# Fitting a minibinder to a regulator of ribonuclease activity B domain

How can a small helical protein grip a surface where acidic side chains lie among aromatic rings and exposed backbone? Covering the nonpolar groups is favorable, but each polar group taken out of water needs a new partner. That is the problem posed by the target, a regulator of ribonuclease activity B domain-containing protein from Pseudomonadota.

Target sequence: MMTKEDVTELFANIAENAPWDLSQPLLWGYYFTNPTSEPLEQAATLLALQGYRPVELYQPELDDPAAPPVWVLHVEKAEVHGVDSLHARNGELMAFAQDNLLASYDGMDVGPVAAP

Starting binder, 73 residues: GVLEEAVAYLRGPEYYDKLAALASLYAGSDDEPVSRARARMLVRAQLKRYARAREVEVSDEEIREALDEFFSQ

Every structure and outcome here reflects a computed view of the interface, and none is a laboratory measurement. Each variant is made from the best design so far and compared with it, and its swaps are kept only if it does better.

## 1. Y26V/R49E

What follows from shrinking an aromatic in binder helix 2 and reversing a charge in helix 3? Y26V/R49E underperforms in silico.

Binder Tyr26 originally rests against target Gly107 and Met108 and hydrogen-bonds to the latter's backbone. Binder Arg49 touches target Leu27 and forms salt bridges with Glu76 and Asp109. A glutamate would plausibly repel those acids, but the variant cannot be placed reliably, and either swap could be responsible.

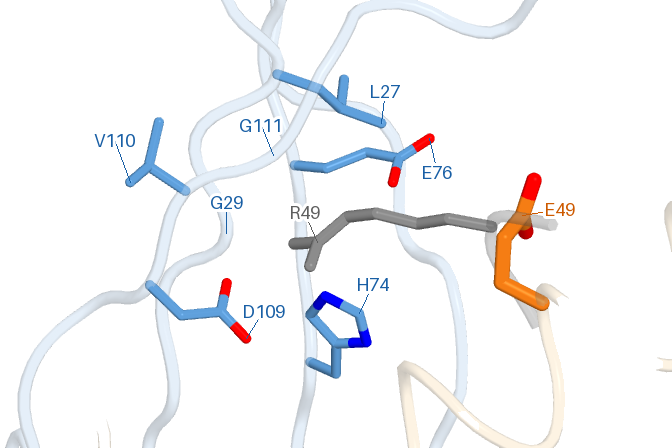
R49E near target Leu27, Glu76 and Asp109, with the old side chain gray, the new one orange and target residues blue. Each close-up shows one of several predicted models, with close polar atoms joined by dashes; the description keeps to bonds found in a majority of the models.

## 2. K18M/A37N

Does it matter if helix 2 loses a charge while helix 3 gains an amide? K18M/A37N performs about the same in silico.

Binder Lys18 lies along target Asn17, Ala18 and Pro19, bonding to the Asn17 backbone; methionine contacts Ala18 and Trp20. Binder Asn37 only grazes target Leu62, without alanine's backbone hydrogen bond to Asp63. New nonpolar contact may offset the lost bonds.

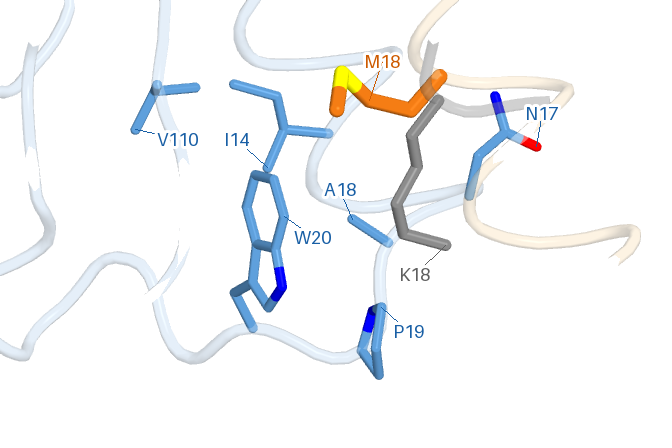
K18M beside target Asn17, Ala18, Pro19 and Trp20.

## 3. K18D/Y26M

How does helix 2 fare with an acid at position 18 and a flexible thioether at 26? K18D/Y26M leaves predicted stability roughly unchanged.

The variant's placement is uncertain, so it is unclear what replaces the old contacts around target Asn17 and Met108. The result tentatively suggests that neither binder Lys18 nor Tyr26 is indispensable.

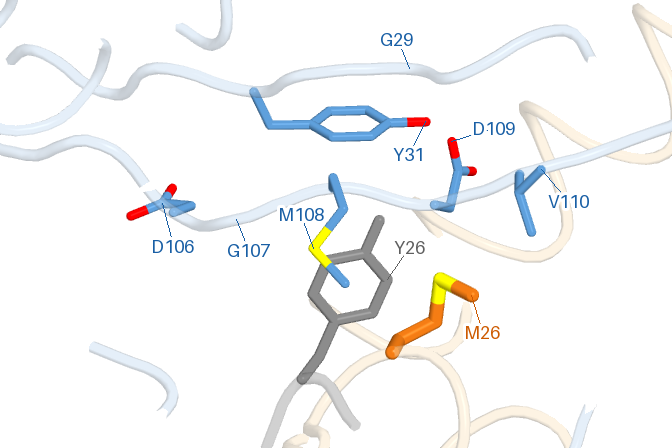
Y26M near target Gly107 and Met108.

## 4. R44E

What does a lone charge reversal in helix 3 do? R44E is predicted to destabilize the complex.

Binder Arg44 pairs with target Glu56 and leans against Tyr58. No dependable structure emerges for the variant, but a short acid seems a poor substitute for a long cation that suits both a carboxylate and a ring.

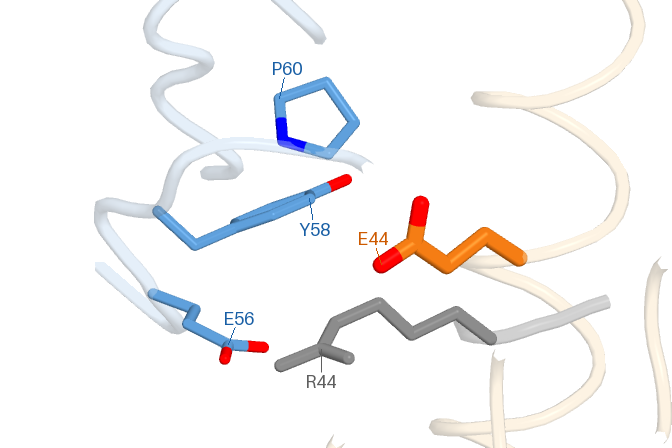
R44E beside target Glu56 and Tyr58.

## 5. Y26F/R52P

What if binder Tyr26 loses its hydroxyl and proline enters helix 3? In silico, Y26F/R52P underperforms the best design so far.

Binder Arg52 bridges to target Glu76, although it also sits near the like-charged target Arg53. Proline cannot form that bridge and may distort the helix, whereas phenylalanine cannot hydrogen-bond to target Met108. With no trustworthy pose, these explanations remain unseparated.

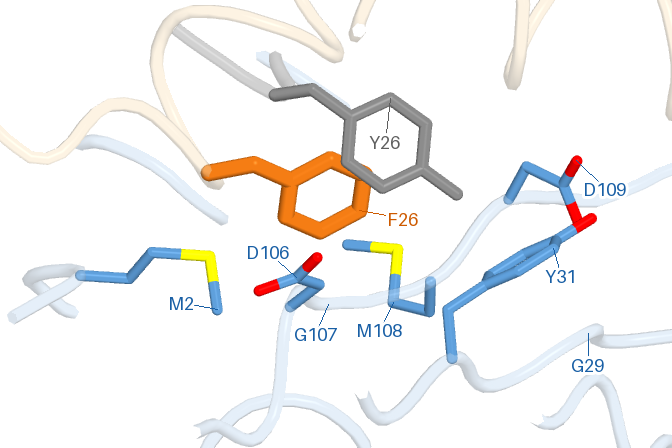
Y26F near target Gly107 and Met108.

## 6. M41V

How does a shorter, branched side chain compare at this nonpolar position in helix 3? M41V makes little predicted difference.

Binder Val41 keeps methionine's contacts with target Tyr31 and Val72 and adds Pro60, so the patch appears to accept either shape. Elsewhere, new helix 2 contacts accompany the loss of binder Arg49's bridge to target Glu76.

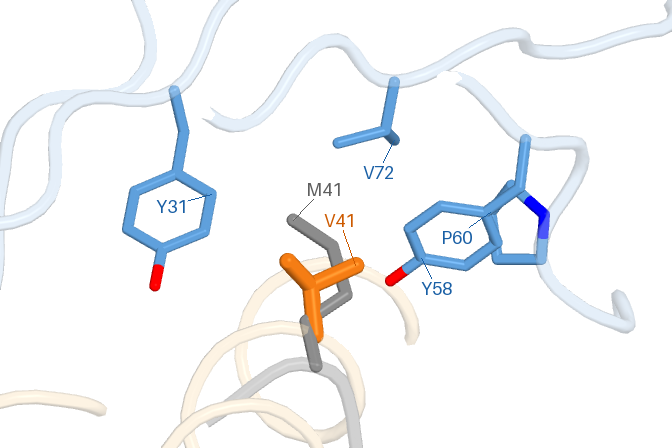
M41V among target Tyr31, Pro60 and Val72.

## 7. E14I/K18Q

What comes of neutralizing an acid and a base in helix 2? E14I/K18Q comes out about level in silico.

Binder Ile14 meets target Asn17 more fully than glutamate does, while binder Gln18 trades lysine's contacts around target Asn17 for Trp20. The gains and losses may cancel. The starting binder remains the best design so far.

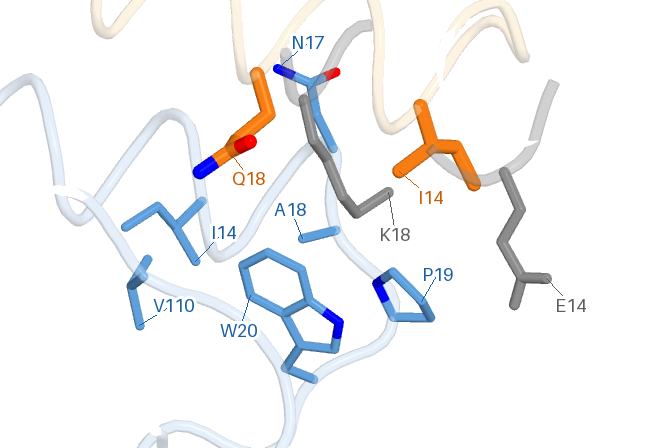
E14I/K18Q near target Asn17 and Trp20.

## 8. P13L/A37L/E61R

What happens when leucines enter a binder loop and helix 3, and a charge reverses in helix 4? P13L/A37L/E61R outperforms the starting binder in silico, and all three swaps carry forward.

Unlike proline, binder Leu13 settles against target Ala18, Pro19 and Trp20. Binder Leu37 exchanges a backbone bond to target Asp63 for contact with Pro60 and Leu62. Binder position 61 has no lasting target contact before or after.

The binder also shifts, pairing its Arg38 with target Asp106 and losing the bond from its Lys18 to target Asn17. Covering more nonpolar surface is a reasonable explanation, though no single swap can take the credit.

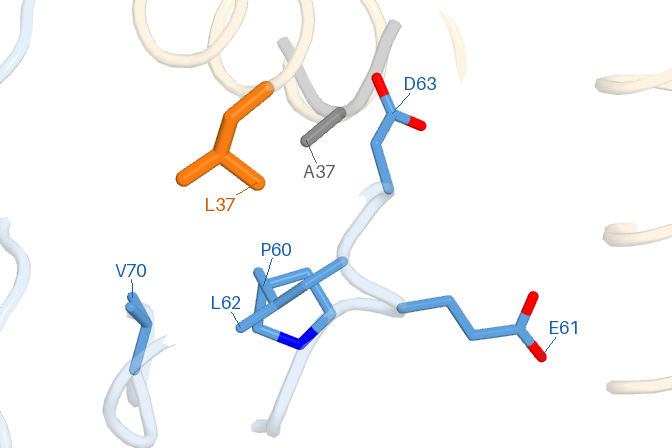
A37L beside target Pro60, Leu62 and Asp63.

## 9. R38K/L42I

How much do conservative swaps a turn apart in helix 3 matter? R38K/L42I is predicted to stabilize the complex greatly and becomes the best design so far.

Where binder Arg38 forms a salt bridge with target Asp106, Lys38 hydrogen-bonds to the backbones of Asp106 and Met108. Binder Ile42 keeps leucine's contact with target Asp109 but leaves Tyr31. The pose moves again, bringing binder Glu14 against target Asn17, while binder Tyr15 gains target Ile14 and a backbone bond to Asn17.

Lysine's compact ammonium group may fit well among backbone carbonyls, but the gain could come from either swap or from the overall reseating.

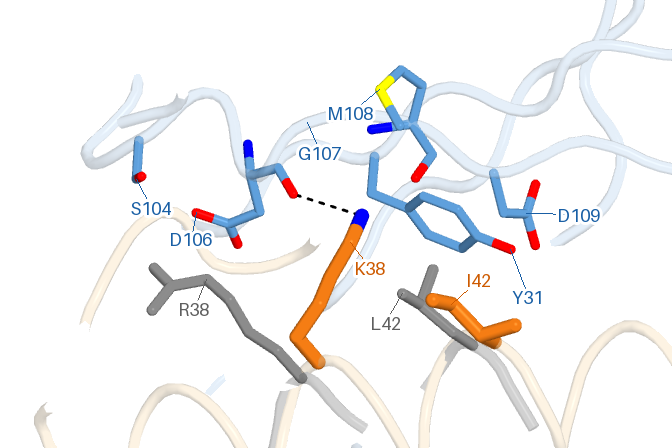
R38K/L42I near target Tyr31, Asp106, Met108 and Asp109.

## 10. Y15W

How does a larger ring fare in helix 2? Y15W underperforms by a wide margin in silico.

Binder Tyr15 nestles among target Ile14, Asn17, Ala18 and Trp20, with a backbone bond to Asn17. Tryptophan retains only Trp20, and binder Glu14 and Tyr16 lose their contacts too. The site seems to select for tyrosine's particular shape.

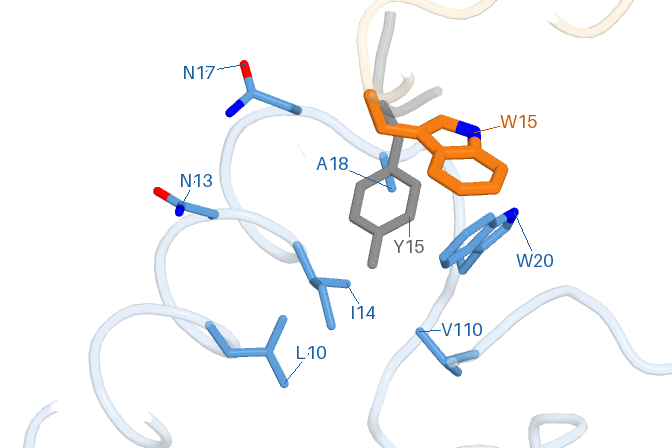
Y15W among target Ile14, Asn17, Ala18 and Trp20.

## 11. E14D

What is the effect of shortening the neighboring acid by one methylene? E14D is predicted to destabilize the complex.

Binder Asp14 still touches target Asn17, so the local contact does not explain the result. More distant losses may contribute: binder Leu25, Tyr26 and Gly28 part from target Met2, Leu10 and Met1, respectively.

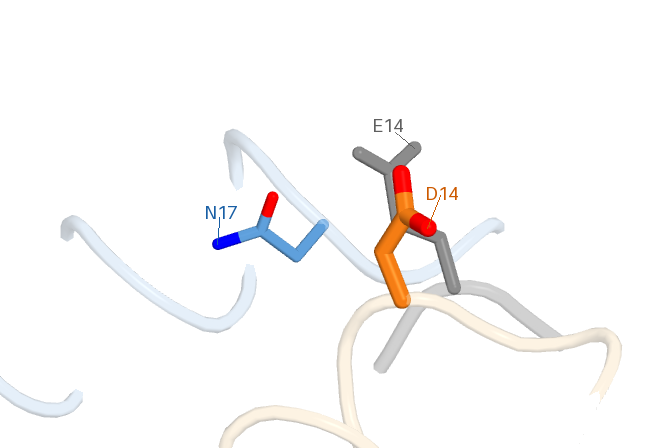
E14D beside target Asn17.

## 12. Y15L/L37A/A53S

What if binder Tyr15 becomes aliphatic, position 37 reverts to alanine and position 53 gains a hydroxyl? The prediction is that Y15L/L37A/A53S strongly destabilizes the complex.

In a shifted pose, binder Leu15 keeps target Ala18 and Trp20 but loses Ile14 and Asn17. Binder Ala37 gives up target Pro60 and regains the bond to Asp63, while binder Ser53 draws closer to target Ala115. The losses at position 15 echo Y15W, although the other swaps may share the blame. New salt bridges elsewhere do not compensate.

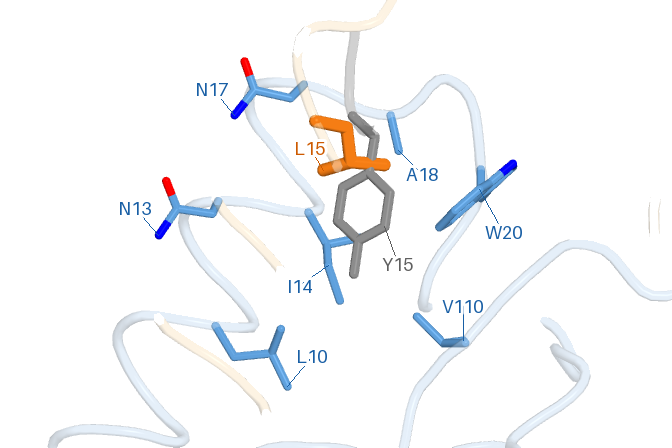
Y15L among target Ile14, Asn17, Ala18 and Trp20.

## 13. R44S/R49E

How does helix 3 respond when its arginines at 44 and 49 become serine and glutamate? R44S/R49E underperforms severely in silico.

Binder Arg44 holds target Glu56 and Tyr58. By this stage binder Arg49 lies against target Leu27, Ala115 and Pro116 and bonds to the backbones of Pro112 and Val113. The variant's pose is unresolved, but serine probably lacks the reach and charge for the first job, and glutamate lacks the hydrogen-bond donors for the second.

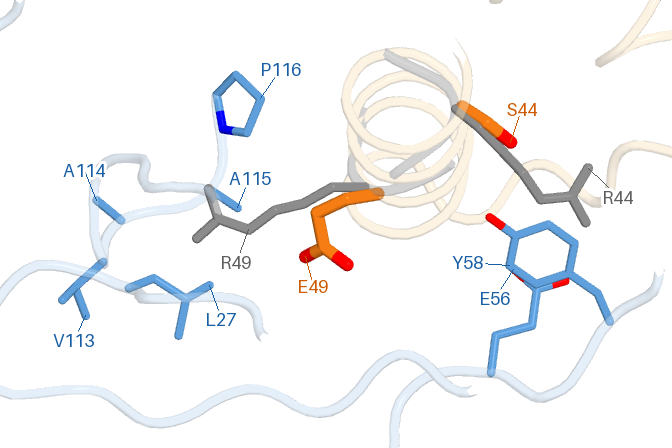
R44S/R49E, laid onto the earlier design's pose, near target Leu27, Glu56, Tyr58 and Val113.

## 14. Y16I

What does a branched aliphatic do in place of binder Tyr16 in helix 2? Y16I is predicted to destabilize the complex.

The tyrosine touches target Trp20 and hydrogen-bonds to the Val110 backbone, whereas isoleucine finds no regular partner. As the pose shifts, binder Tyr15 moves to target Val110 and abandons Asn17 and Ala18. This suggests that the adjacent tyrosines have separate jobs that one alone cannot cover.

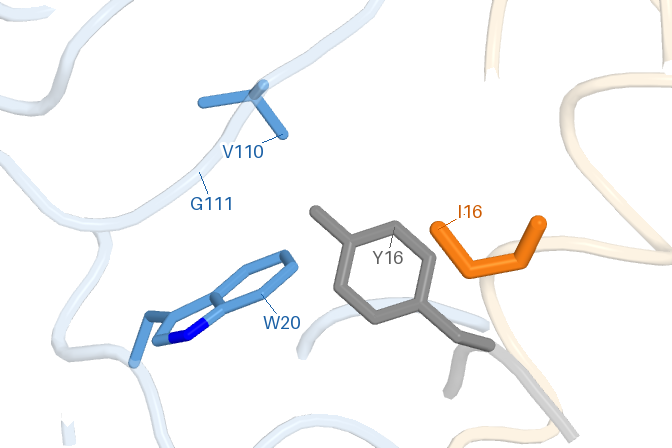
Y16I near target Trp20 and Val110.

## 15. G28L

What happens when a binder loop glycine acquires a bulky side chain? In silico, G28L underperforms heavily.

Binder Gly28 bonds backbone to backbone with target Met1, while leucine makes no persistent contact. Binder Lys38 also loses its bonds to target Asp106 and Met108. Glycine may permit a loop shape that supports both regions.

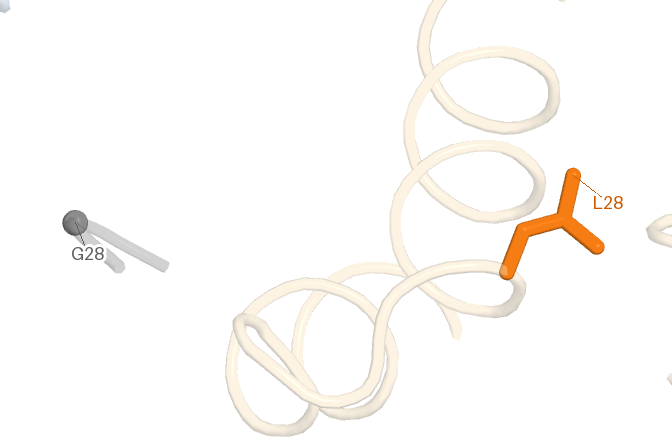
G28L, with the old binder laid onto the new pose and no target residue near enough to draw.

## 16. R44K

How does lysine compare with arginine at binder position 44? R44K is predicted to destabilize the complex sharply.

Lysine preserves both the bridge to target Glu56 and the contact with Tyr58, so the local contacts offer no explanation. Farther away, binder Tyr16, Gly28 and Lys38 lose hydrogen bonds to target Val110, Met1 and Met108, respectively. Arginine's length and flat guanidinium group may help align the wider interface.

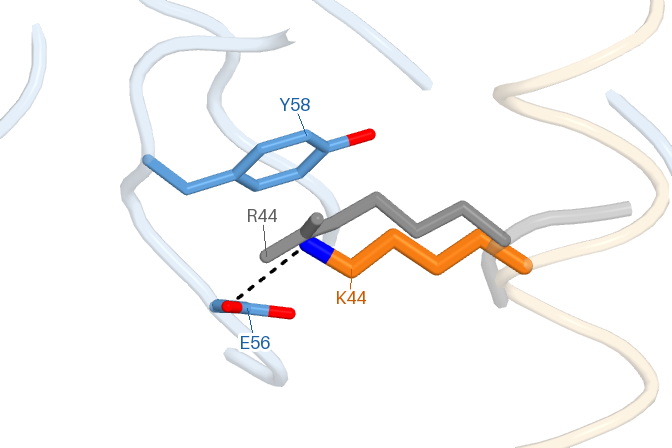
R44K beside target Glu56 and Tyr58.

## 17. L22K

What follows from replacing a helix 2 leucine with a long cation? L22K outperforms the best design so far in silico and is carried forward.

Binder Leu22 has been out of contact with target Leu10 since variant 9 and only brushes Asn13. Lysine lies more fully against Asn13. A flexible chain with a polar tip probably suits this setting better, although no new salt bridge appears.

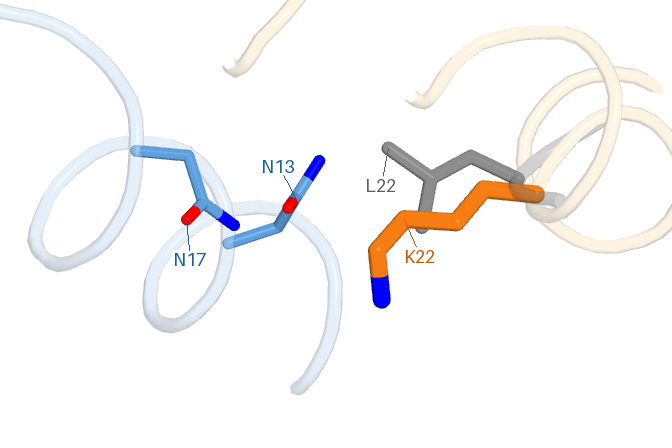
L22K near target Asn13 and Asn17.

## 18. R44P

How does proline fare at binder position 44? R44P underperforms drastically in silico.

No reliable pose is found. Proline cannot reproduce arginine's interactions with target Glu56 and Tyr58, and its lack of a backbone amide hydrogen may also disrupt helix 3.

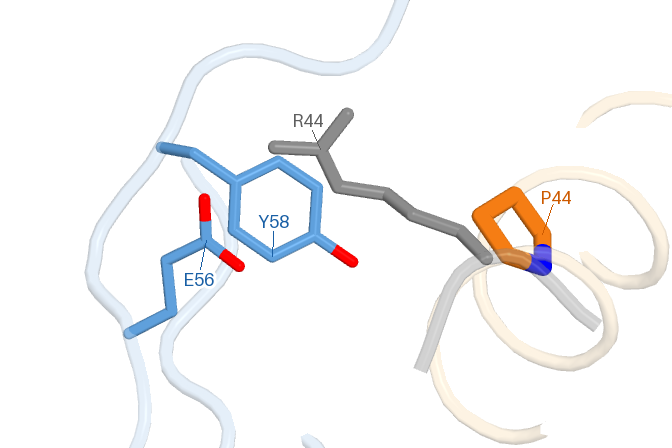
R44P beside target Glu56 and Tyr58.

## The resulting design

The overall best is variant 17, which carries P13L/L22K/A37L/R38K/L42I/E61R. It far outperforms the starting binder in silico, and its interface is predicted with confidence.

Final sequence: GVLEEAVAYLRGLEYYDKLAAKASLYAGSDDEPVSRLKARMIVRAQLKRYARAREVEVSDREIREALDEFFSQ

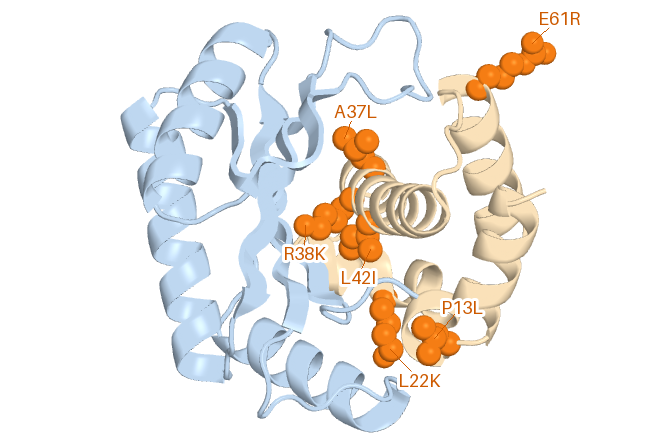
The whole final complex, with the target pale blue, the binder pale orange and side chains that differ from the start as orange spheres.

## What this target wants from a binder

In binder helix 2, the predictions favor tyrosines at 15 and 16, which together engage target Asn17, Trp20 and the Val110 backbone. They prefer glutamate to aspartate at binder position 14, lysine to leucine at 22, and glycine to leucine in the loop at 28.

In helix 3, they favor arginine at 44, facing target Glu56 and Tyr58; even lysine falls far short. Binder Lys38 and Arg49 offer hydrogen-bond donors to the target's backbone, while binder Leu37, Ile42 and the loop residue Leu13 supply nonpolar contact. The evidence for these comes only from combined swaps. On the starting binder, position 41 accepts methionine or valine, and position 18 appears tolerant.

The predictions argue against acids at binder positions 44 and 49, proline in helix 3, and replacing Tyr15 or Tyr16. Although the target is acidic, the modelled interface appears to depend on side-chain shape and backbone hydrogen bonds as well as on positive charge.